# Fitting a nanobody to a DUF3307 protein, substitution by substitution

The target is a DUF3307 domain-containing protein from Synechococcus elongatus, and the binder is a nanobody (VHH) of 121 residues.

Target sequence: MATRDKSDVIAQGGTLLFLLIAGHFLGDFGLQSDTMAREKSRHSTTPLQKSVPWYWWLSAHTLIHGGIVTLLTGSGLLGMIEVGIHAIADWLKCENRTTLLQDQILHLLTKLGFWLWLLQTM

Starting nanobody: DVQLVESGGGLVQAGGSLRLSCAASGFTLGDYVMYWGRQAPGKGREWVSGIGYNGLFKAYASSVKGRFTISRDNAKNTLYLQMNNLKPEDTALYYCARGPGSGGPGYFYYWGQGTQVTVSS

In silico complex, binder last:
């Protein structure tokens, strides 16, 4: 029985992990305007809430993240899991229940989880 | 009805090349990790190669690394194995198998009947 050569998996896995991390920062910083960051909180009281309530802003932000994960992994399921987890994590931060550091750690742990899952399927 | 049909096998001299195809029907190939396996006469099944959902993540058995290349064309619902620099020890029945799906967990349960590859010295 030939053993699996894990060196290619590790090298390709490193690239995937880098892209998952970069994609997180693209979504959370590059693609999140100050307006989106403010308006996705249910505690926002700006006049814009009358036109576009907070749950539209949160949904848009989390769907962007889910889309990035789907493109990078090829898995719609992992993308939908990302949407759910990201929504919960961002909601907790908007409720002041987590710090910025805690929030970012949660997001990066999610990407590590997707990465580990993909490594194990190989 | 889930079905996997392998083709492209044959008799080839050592050092030669073959390209195997696996046509999938009854499911969307892109939703699954896919594998190639082989079984030589008198031996157990051997995992040969695997490929992730979008084709970016690939893995190979140590015995075939550098000589075999797995690929997928999700639009054509087809999996491929390019085999170069073939050796007599590569002689086996080659089959594709469906691995874990993005929609749920599972052991690979479906495989094709296989295509014979025979490498003469």
């Amino acid at each position: 029985m030939a053993t699996r050569d894990k060196s290619d998996v590790i090298a390709q896995g490193g690239t995937l992990l880098f892209l998952l991390i970069a994609g997180h920062f693209l979504g959370d910083f590059g693609l999140q305007s100050d307006t989106m960051a403010r308006e996705k909180s249910r505690h926002s009281t700006t006049p814009l809430q009358k036109s576009v309530p907070w749950y539209w802003w949160l949904s848009a932000h989390t769907l962007i993240h889910g889309g990035i994960v789907t493109l990078l992994t090829g898995s719609g399921l992992l993308g939908m899991i990302e949407v759910g987890i990201h929504a919960i994590a961002d909601w907790l931060k908007c409720e002041n229940r987590t710090t910025l550091l805690q929030d970012q750690i949660l997001h990066l742990l999610t990407k590590l989880g997707f990465w580990l899952w993909l490594l194990q399927t190989m | 009805d889930v079905q996997l049909v392998e083709s492209g096998g044959g008799l080839v001299q050592a050092g030669g090349s073959l390209r195997l195809s696996c046509a999938a029907s009854g499911f969307t190939l892109g939703d699954y990790v896919m594998y190639w396996g082989r079984q030589a006469p008198g031996k157990g099944r051997e995992w040969v190669s695997g490929i992730g959902y979008n084709g970016l993540f690939k893995a190979y058995a140590s015995s075939v690394k550098g000589r075999f290349t797995i690929s997928r064309d999700n639009a054509k619902n087809t999996l491929y194995l390019q085999m170069n620099n073939l050796k007599p020890e590569d002689t086996a029945l080659y089959y594709c198998a469906r691995g874990p799906g993005s929609g749920g967990p599972g052991y690979f349960y479906y495989w094709g009947q296989g295509t014979q590859v025979t490498v003469s010295s």

The site is mostly helical and draws on three stretches of the target. One runs from Ala2 to Leu19, beginning with polar and charged residues and ending among leucines. Another, from Leu71 to Leu77, includes a short loop at Gly74 and Ser75. The third is the largely hydrophobic C-terminal end, from Trp117 to Met122.

Residues are numbered sequentially along each chain, without an antibody numbering scheme. Each design makes one substitution in the incumbent, the best design so far. All structures and binding effects described here are computed predictions, and none is a laboratory measurement.

## CDR2 and the target's hydrophobic residues

Design 1: Does F57L, in the binder's CDR2 loop, raise, lower or preserve binding to the target?

Result: It raises predicted binding. The starting nanobody cannot be placed on the target with confidence, so there are no reliable Phe57 contacts to compare. Leu57 nestles against the target's Gln12, Leu16, Leu118 and Met122, bridging the N-terminal helix and the C-terminal end. A branched aliphatic side chain probably fits this mostly greasy spot better than a broad, rigid ring. F57L is carried forward.

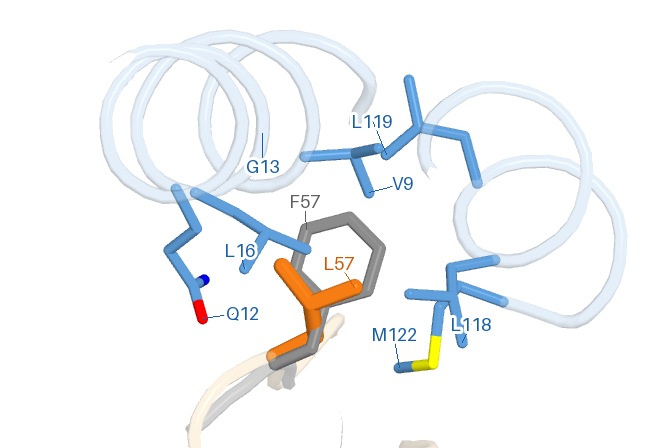
The F57L substitution, with the old side chain in gray, the new one in orange and target residues, including Gln12, Leu16, Leu118 and Met122, in blue. These views use one predicted model apiece and draw its polar contacts as dashes; only those that persist from model to model count as bonds in the text.

Design 2: Should the Y53T variant, also changed in CDR2, bind the target worse than the incumbent?

Result: Yes, it is predicted to bind worse. The binder's Tyr53 lies against the target's Gly74, Ser75 and Leu118, and with threonine there the model finds no dependable binding arrangement. Threonine keeps a hydroxyl but probably lacks the reach and flat surface to cover both loop and leucine. Tyr53 stays.

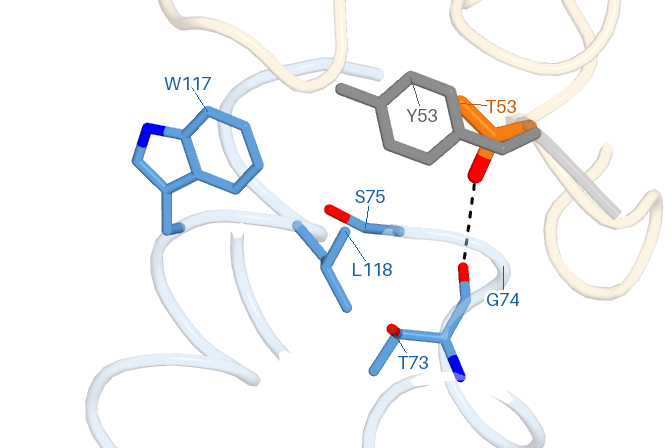
The Y53T substitution, shown with target residues Thr73, Gly74, Ser75, Trp117 and Leu118.

## CDR3 and CDR2 around the short loop and the C-terminus

Design 3: Following Y107M in CDR3, how does the binder compare with the incumbent?

Result: It is predicted to bind comparably. Neither Tyr107 nor Met107 keeps a consistent contact with the target, so trading the ring for a flexible chain seems to matter little to the interface. The incumbent keeps its tyrosine.

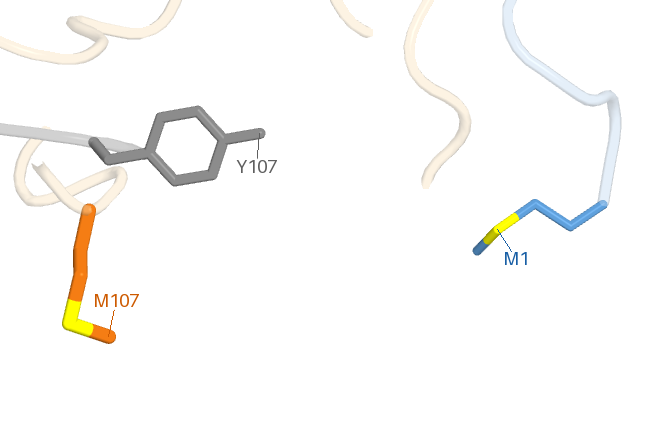
The Y107M substitution, shown with the target's Met1.

Design 4: Does G52T in CDR2 strengthen binding, weaken it or leave it alone?

Result: It strengthens predicted binding. The binder's Gly52 only grazes the target's Met122, whereas Thr52 packs against it. Elsewhere, the binder's Ala59 also settles onto Met122, and its Val33 gains a contact with the target's Thr121 as its Pro100 loses one. A small side chain plausibly fills space that glycine leaves empty and adjusts how the target's C-terminus is seated. G52T joins F57L in the incumbent.

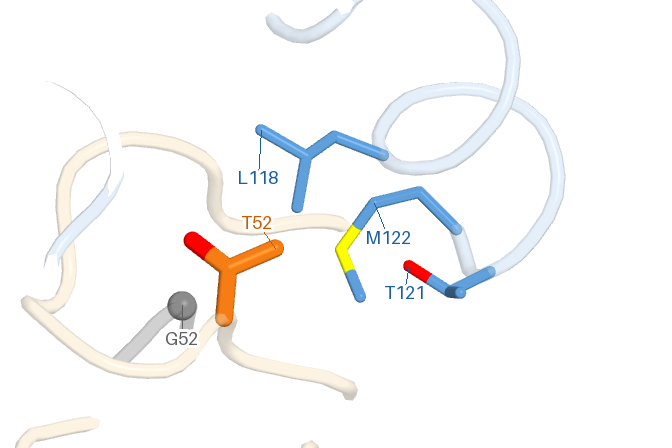
The G52T substitution, shown with target residues Leu118, Thr121 and Met122.

Design 5: Should we expect N54D, in CDR2, to bind worse than the incumbent?

Result: Yes, far worse in the prediction. The binder's Asn54 hydrogen-bonds to the backbone of the target's Leu72 and rests on Gly74, while the aspartate variant has no trustworthy placement. The two side chains are similar in shape, but asparagine can donate a hydrogen bond and charged aspartate cannot. If the partner is the backbone carbonyl, the swap would remove that bond and point a negative charge at an oxygen. Asn54 stays.

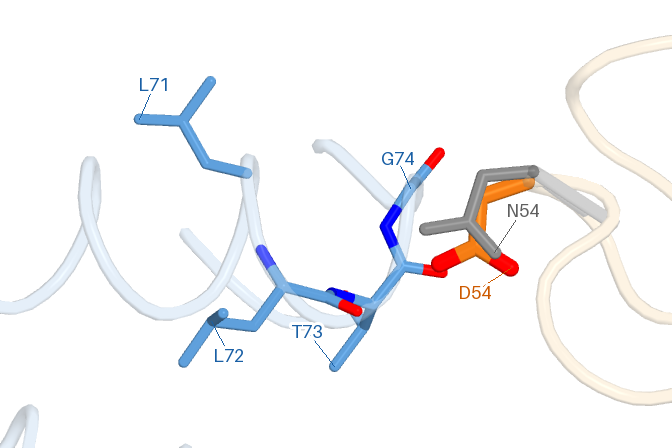
The N54D variant laid onto the earlier design's pose, with target residues Leu71, Leu72, Thr73 and Gly74.

Design 6: With S102N in CDR3, how does binding compare with the incumbent's?

Result: Computed binding is about the same. The binder's Ser102 brushes the target's Ser75 and Leu77, while the longer Asn102 packs against both and hydrogen-bonds to Ser75. The extra contacts bring no evident gain, perhaps because the new bond only replaces one with water. The substitution is not kept.

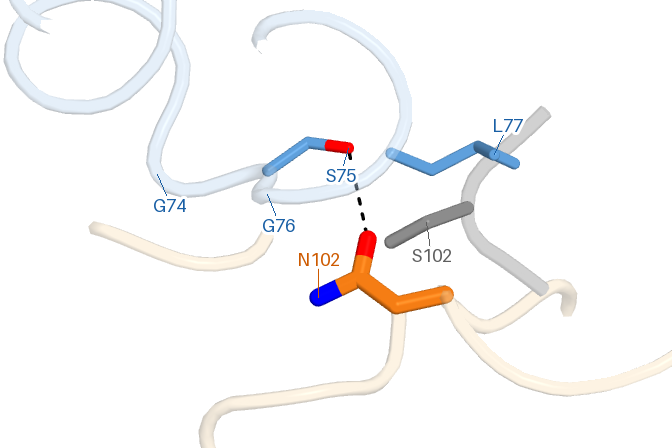
The S102N substitution, shown with target residues Gly74, Ser75, Gly76 and Leu77.

Design 7: Does I51F, near the base of CDR2, raise, lower or preserve binding?

Result: It lowers predicted binding sharply. The binder's Ile51 hardly reaches the target's Met122, yet with phenylalanine the complex can no longer be modelled with confidence. So slight a contact does not explain the loss. This position usually faces into a nanobody's core, where a larger ring might distort the neighboring loop. Ile51 stays.

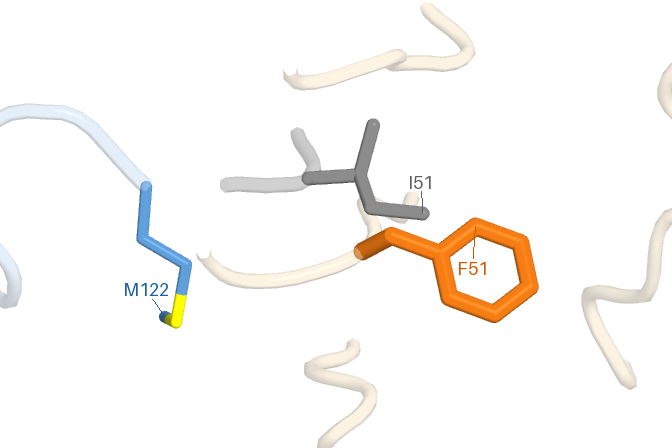
The I51F substitution, shown with the target's Met122.

Design 8: Is N54T, an uncharged substitution in CDR2, likely to bind worse than the incumbent?

Result: Yes, it is modelled as binding worse. The hydrogen bond from Asn54 to the target's Leu72 backbone disappears, and Thr54 merely skims Thr73 and Gly74. A new backbone-to-backbone hydrogen bond between the binder's Ser102 and the target's Leu77 does not make up the difference. Threonine can donate a hydrogen bond, but its hydroxyl probably cannot reach where the amide does. The incumbent is unchanged.

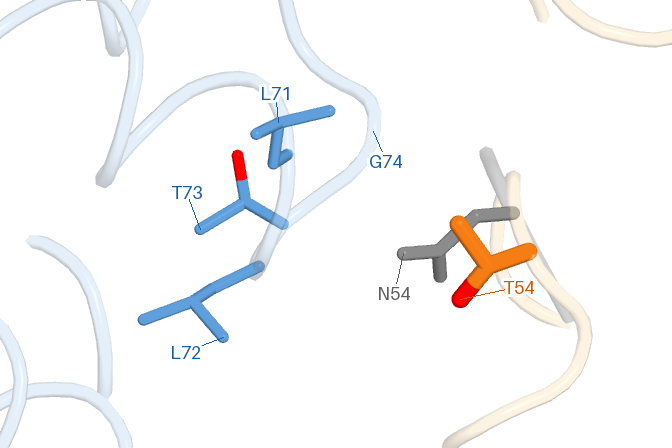
The N54T substitution, shown with target residues Leu71, Leu72, Thr73 and Gly74.

Design 9: After G101V in CDR3, how does the binder measure up to the incumbent?

Result: It is expected to bind about as well. Gly101 and Val101 each make only glancing contact with the target's Trp117. The added hydrophobic bulk apparently finds nothing to fill, and glycine is retained.

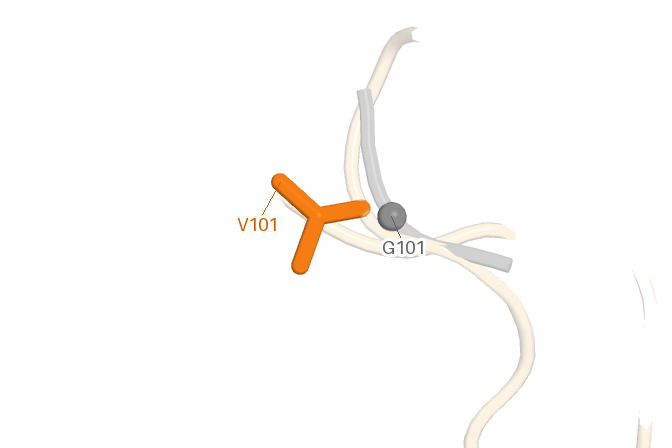
The G101V substitution, with no target residue close enough to be drawn.

## CDR2 between the N-terminal helix and Met122

Design 10: Does L57F, which restores the starting residue with Thr52 now present, raise, lower or preserve binding?

Result: It lowers predicted binding greatly. In the incumbent, Leu57 sits against the target's Gln12, Leu118 and Met122, and bringing phenylalanine back leaves the binder's placement uncertain. Leucine is thus preferred with either glycine or threonine at position 52, which suggests that shape matters here as well as hydrophobicity. Leu57 stays.

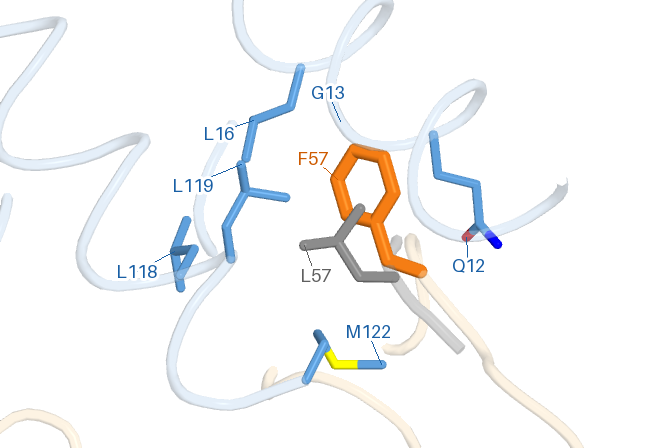
The L57F substitution, shown with target residues including Gln12, Leu16, Leu118 and Met122.

Design 11: Should L57Y, at the same position, bind worse than the incumbent?

Result: Yes, it is predicted to bind far worse. Leucine's contacts with the target's Gln12, Leu118 and Met122 again give way to an unreliable model of the complex. Adding a hydroxyl does not rescue the ring, so aromatic bulk is the likely problem in both variants. Leucine is kept.

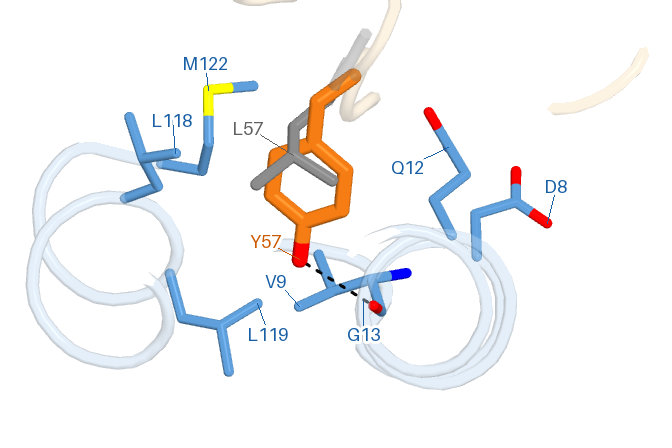
The L57Y substitution, shown with target residues including Val9, Gln12, Leu118 and Met122.

Design 12: Following G50P at the start of CDR2, how does the binder compare with the incumbent?

Result: Its computed binding is worse. Pro50 presses on the target's Met122, which Gly50 scarcely meets, and the binder's Pro100 regains contact with the target's Thr121. However, the binder's Ala59 loses its hold on Met122. That trade may be unfavorable, or proline, with its constrained backbone and missing amide hydrogen, may strain the strand. Gly50 stays.

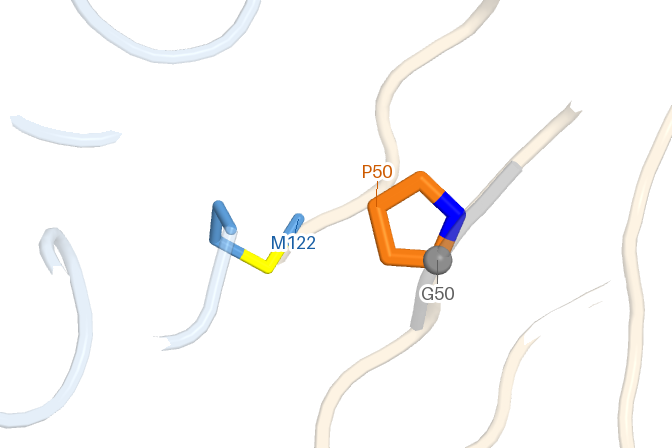
The G50P substitution, shown with the target's Met122.

Design 13: Does L56Y in CDR2 increase, reduce or maintain binding?

Result: It increases predicted binding. The binder's Leu56 leans on the target's Leu16, and Tyr56 keeps that contact while extending to Gln12. Those two target residues lie one helical turn apart, and the longer, flatter side chain seems suited to lying across both. L56Y is carried forward with F57L and G52T.

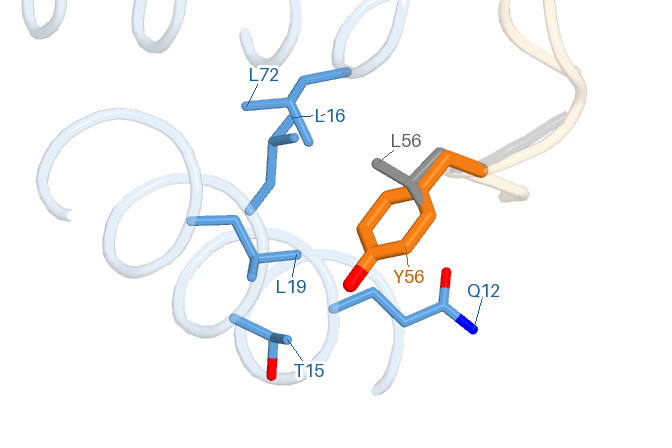
The L56Y substitution, shown with target residues Gln12, Thr15, Leu16, Leu19 and Leu72.

## The contacts at the target's Leu72 and Thr121

Design 14: With Tyr56 in place, should N54T bind worse than the incumbent?

Result: Yes, the prediction is far worse. Thr54 only brushes the target from Leu71 to Gly74, giving up asparagine's hydrogen bond to the Leu72 backbone and its packing on Gly74. The binder's Tyr56 picks up the target's Leu19. In CDR3, Ser102 shifts from the target's Leu77 to Ser75, and Pro100 loses the target's Trp117. The missing hydrogen bond is common to both N54T designs, and the CDR3 changes may add to the cost here. Asn54 stays.

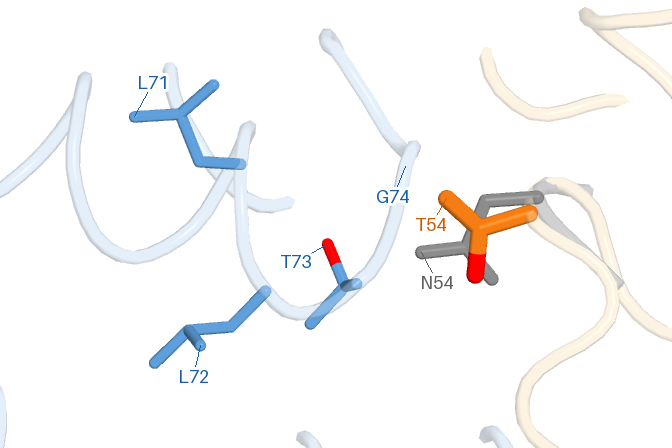
The N54T substitution, drawn with the target's Leu71, Leu72, Thr73 and Gly74.

Design 15: Following V33H in CDR1, how does binding compare with the incumbent's?

Result: It is predicted to be far weaker. The binder's Val33 packs against the target's Thr121, while the histidine variant yields no convincing arrangement of the two proteins. A larger, more polar ring probably crowds a spot that suits compact valine. Val33 stays.

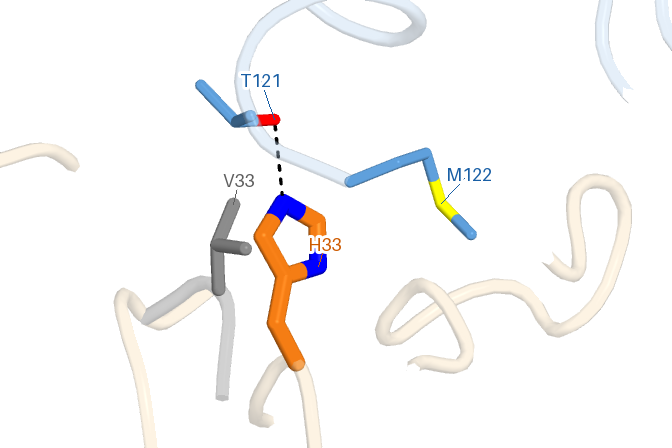
The V33H substitution, shown with target residues Thr121 and Met122.

## The whole interface

The best design overall is design 13, which carries G52T, L56Y and F57L. It is predicted to bind far better than the starting nanobody, with moderate confidence in the modelled interface.

Final nanobody: DVQLVESGGGLVQAGGSLRLSCAASGFTLGDYVMYWGRQAPGKGREWVSGITYNGYLKAYASSVKGRFTISRDNAKNTLYLQMNNLKPEDTALYYCARGPGSGGPGYFYYWGQGTQVTVSS

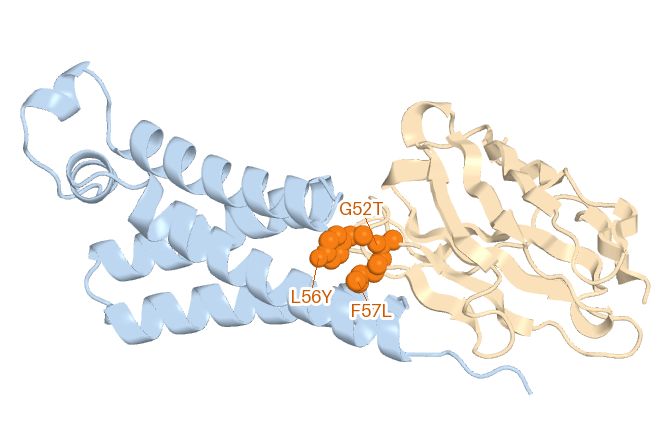
The whole final complex, with the target in pale blue, the binder in pale orange and the side chains that differ from the start as orange spheres.

## What this target wants from a binder

The predictions favor a CDR2 that touches all three stretches of the site. Leucine at 57 fits among the target's Gln12, Leu16, Leu118 and Met122, tyrosine at 56 lies along the N-terminal helix, and a small threonine at 52 meets Met122. Facing the target's short loop, they favor tyrosine's ring at 53 and asparagine's amide at 54, which bonds to the Leu72 backbone. In CDR1, compact Val33 suits the target's Thr121.

Other modelled contacts are untested by substitution. The binder's Tyr35 hydrogen-bonds to the target's Thr121 backbone, and its Pro100 rests on Trp117 and Thr121. The framework holds the target's N-terminus, with Tyr60 and Ser62 making backbone hydrogen bonds and Lys65 forming salt bridges to the target's Asp5 and Asp8.

In the binder, the predictions disfavor phenylalanine or tyrosine at 57, aspartate or threonine at 54, threonine at 53, phenylalanine at 51, proline at 50 and histidine at 33. They are indifferent to the CDR3 substitutions tried at 101, 102 and 107. Extra contact alone is not enough: they favor side chains shaped to the target's hydrophobic surface, with the hydrogen bond to its Leu72 backbone left intact.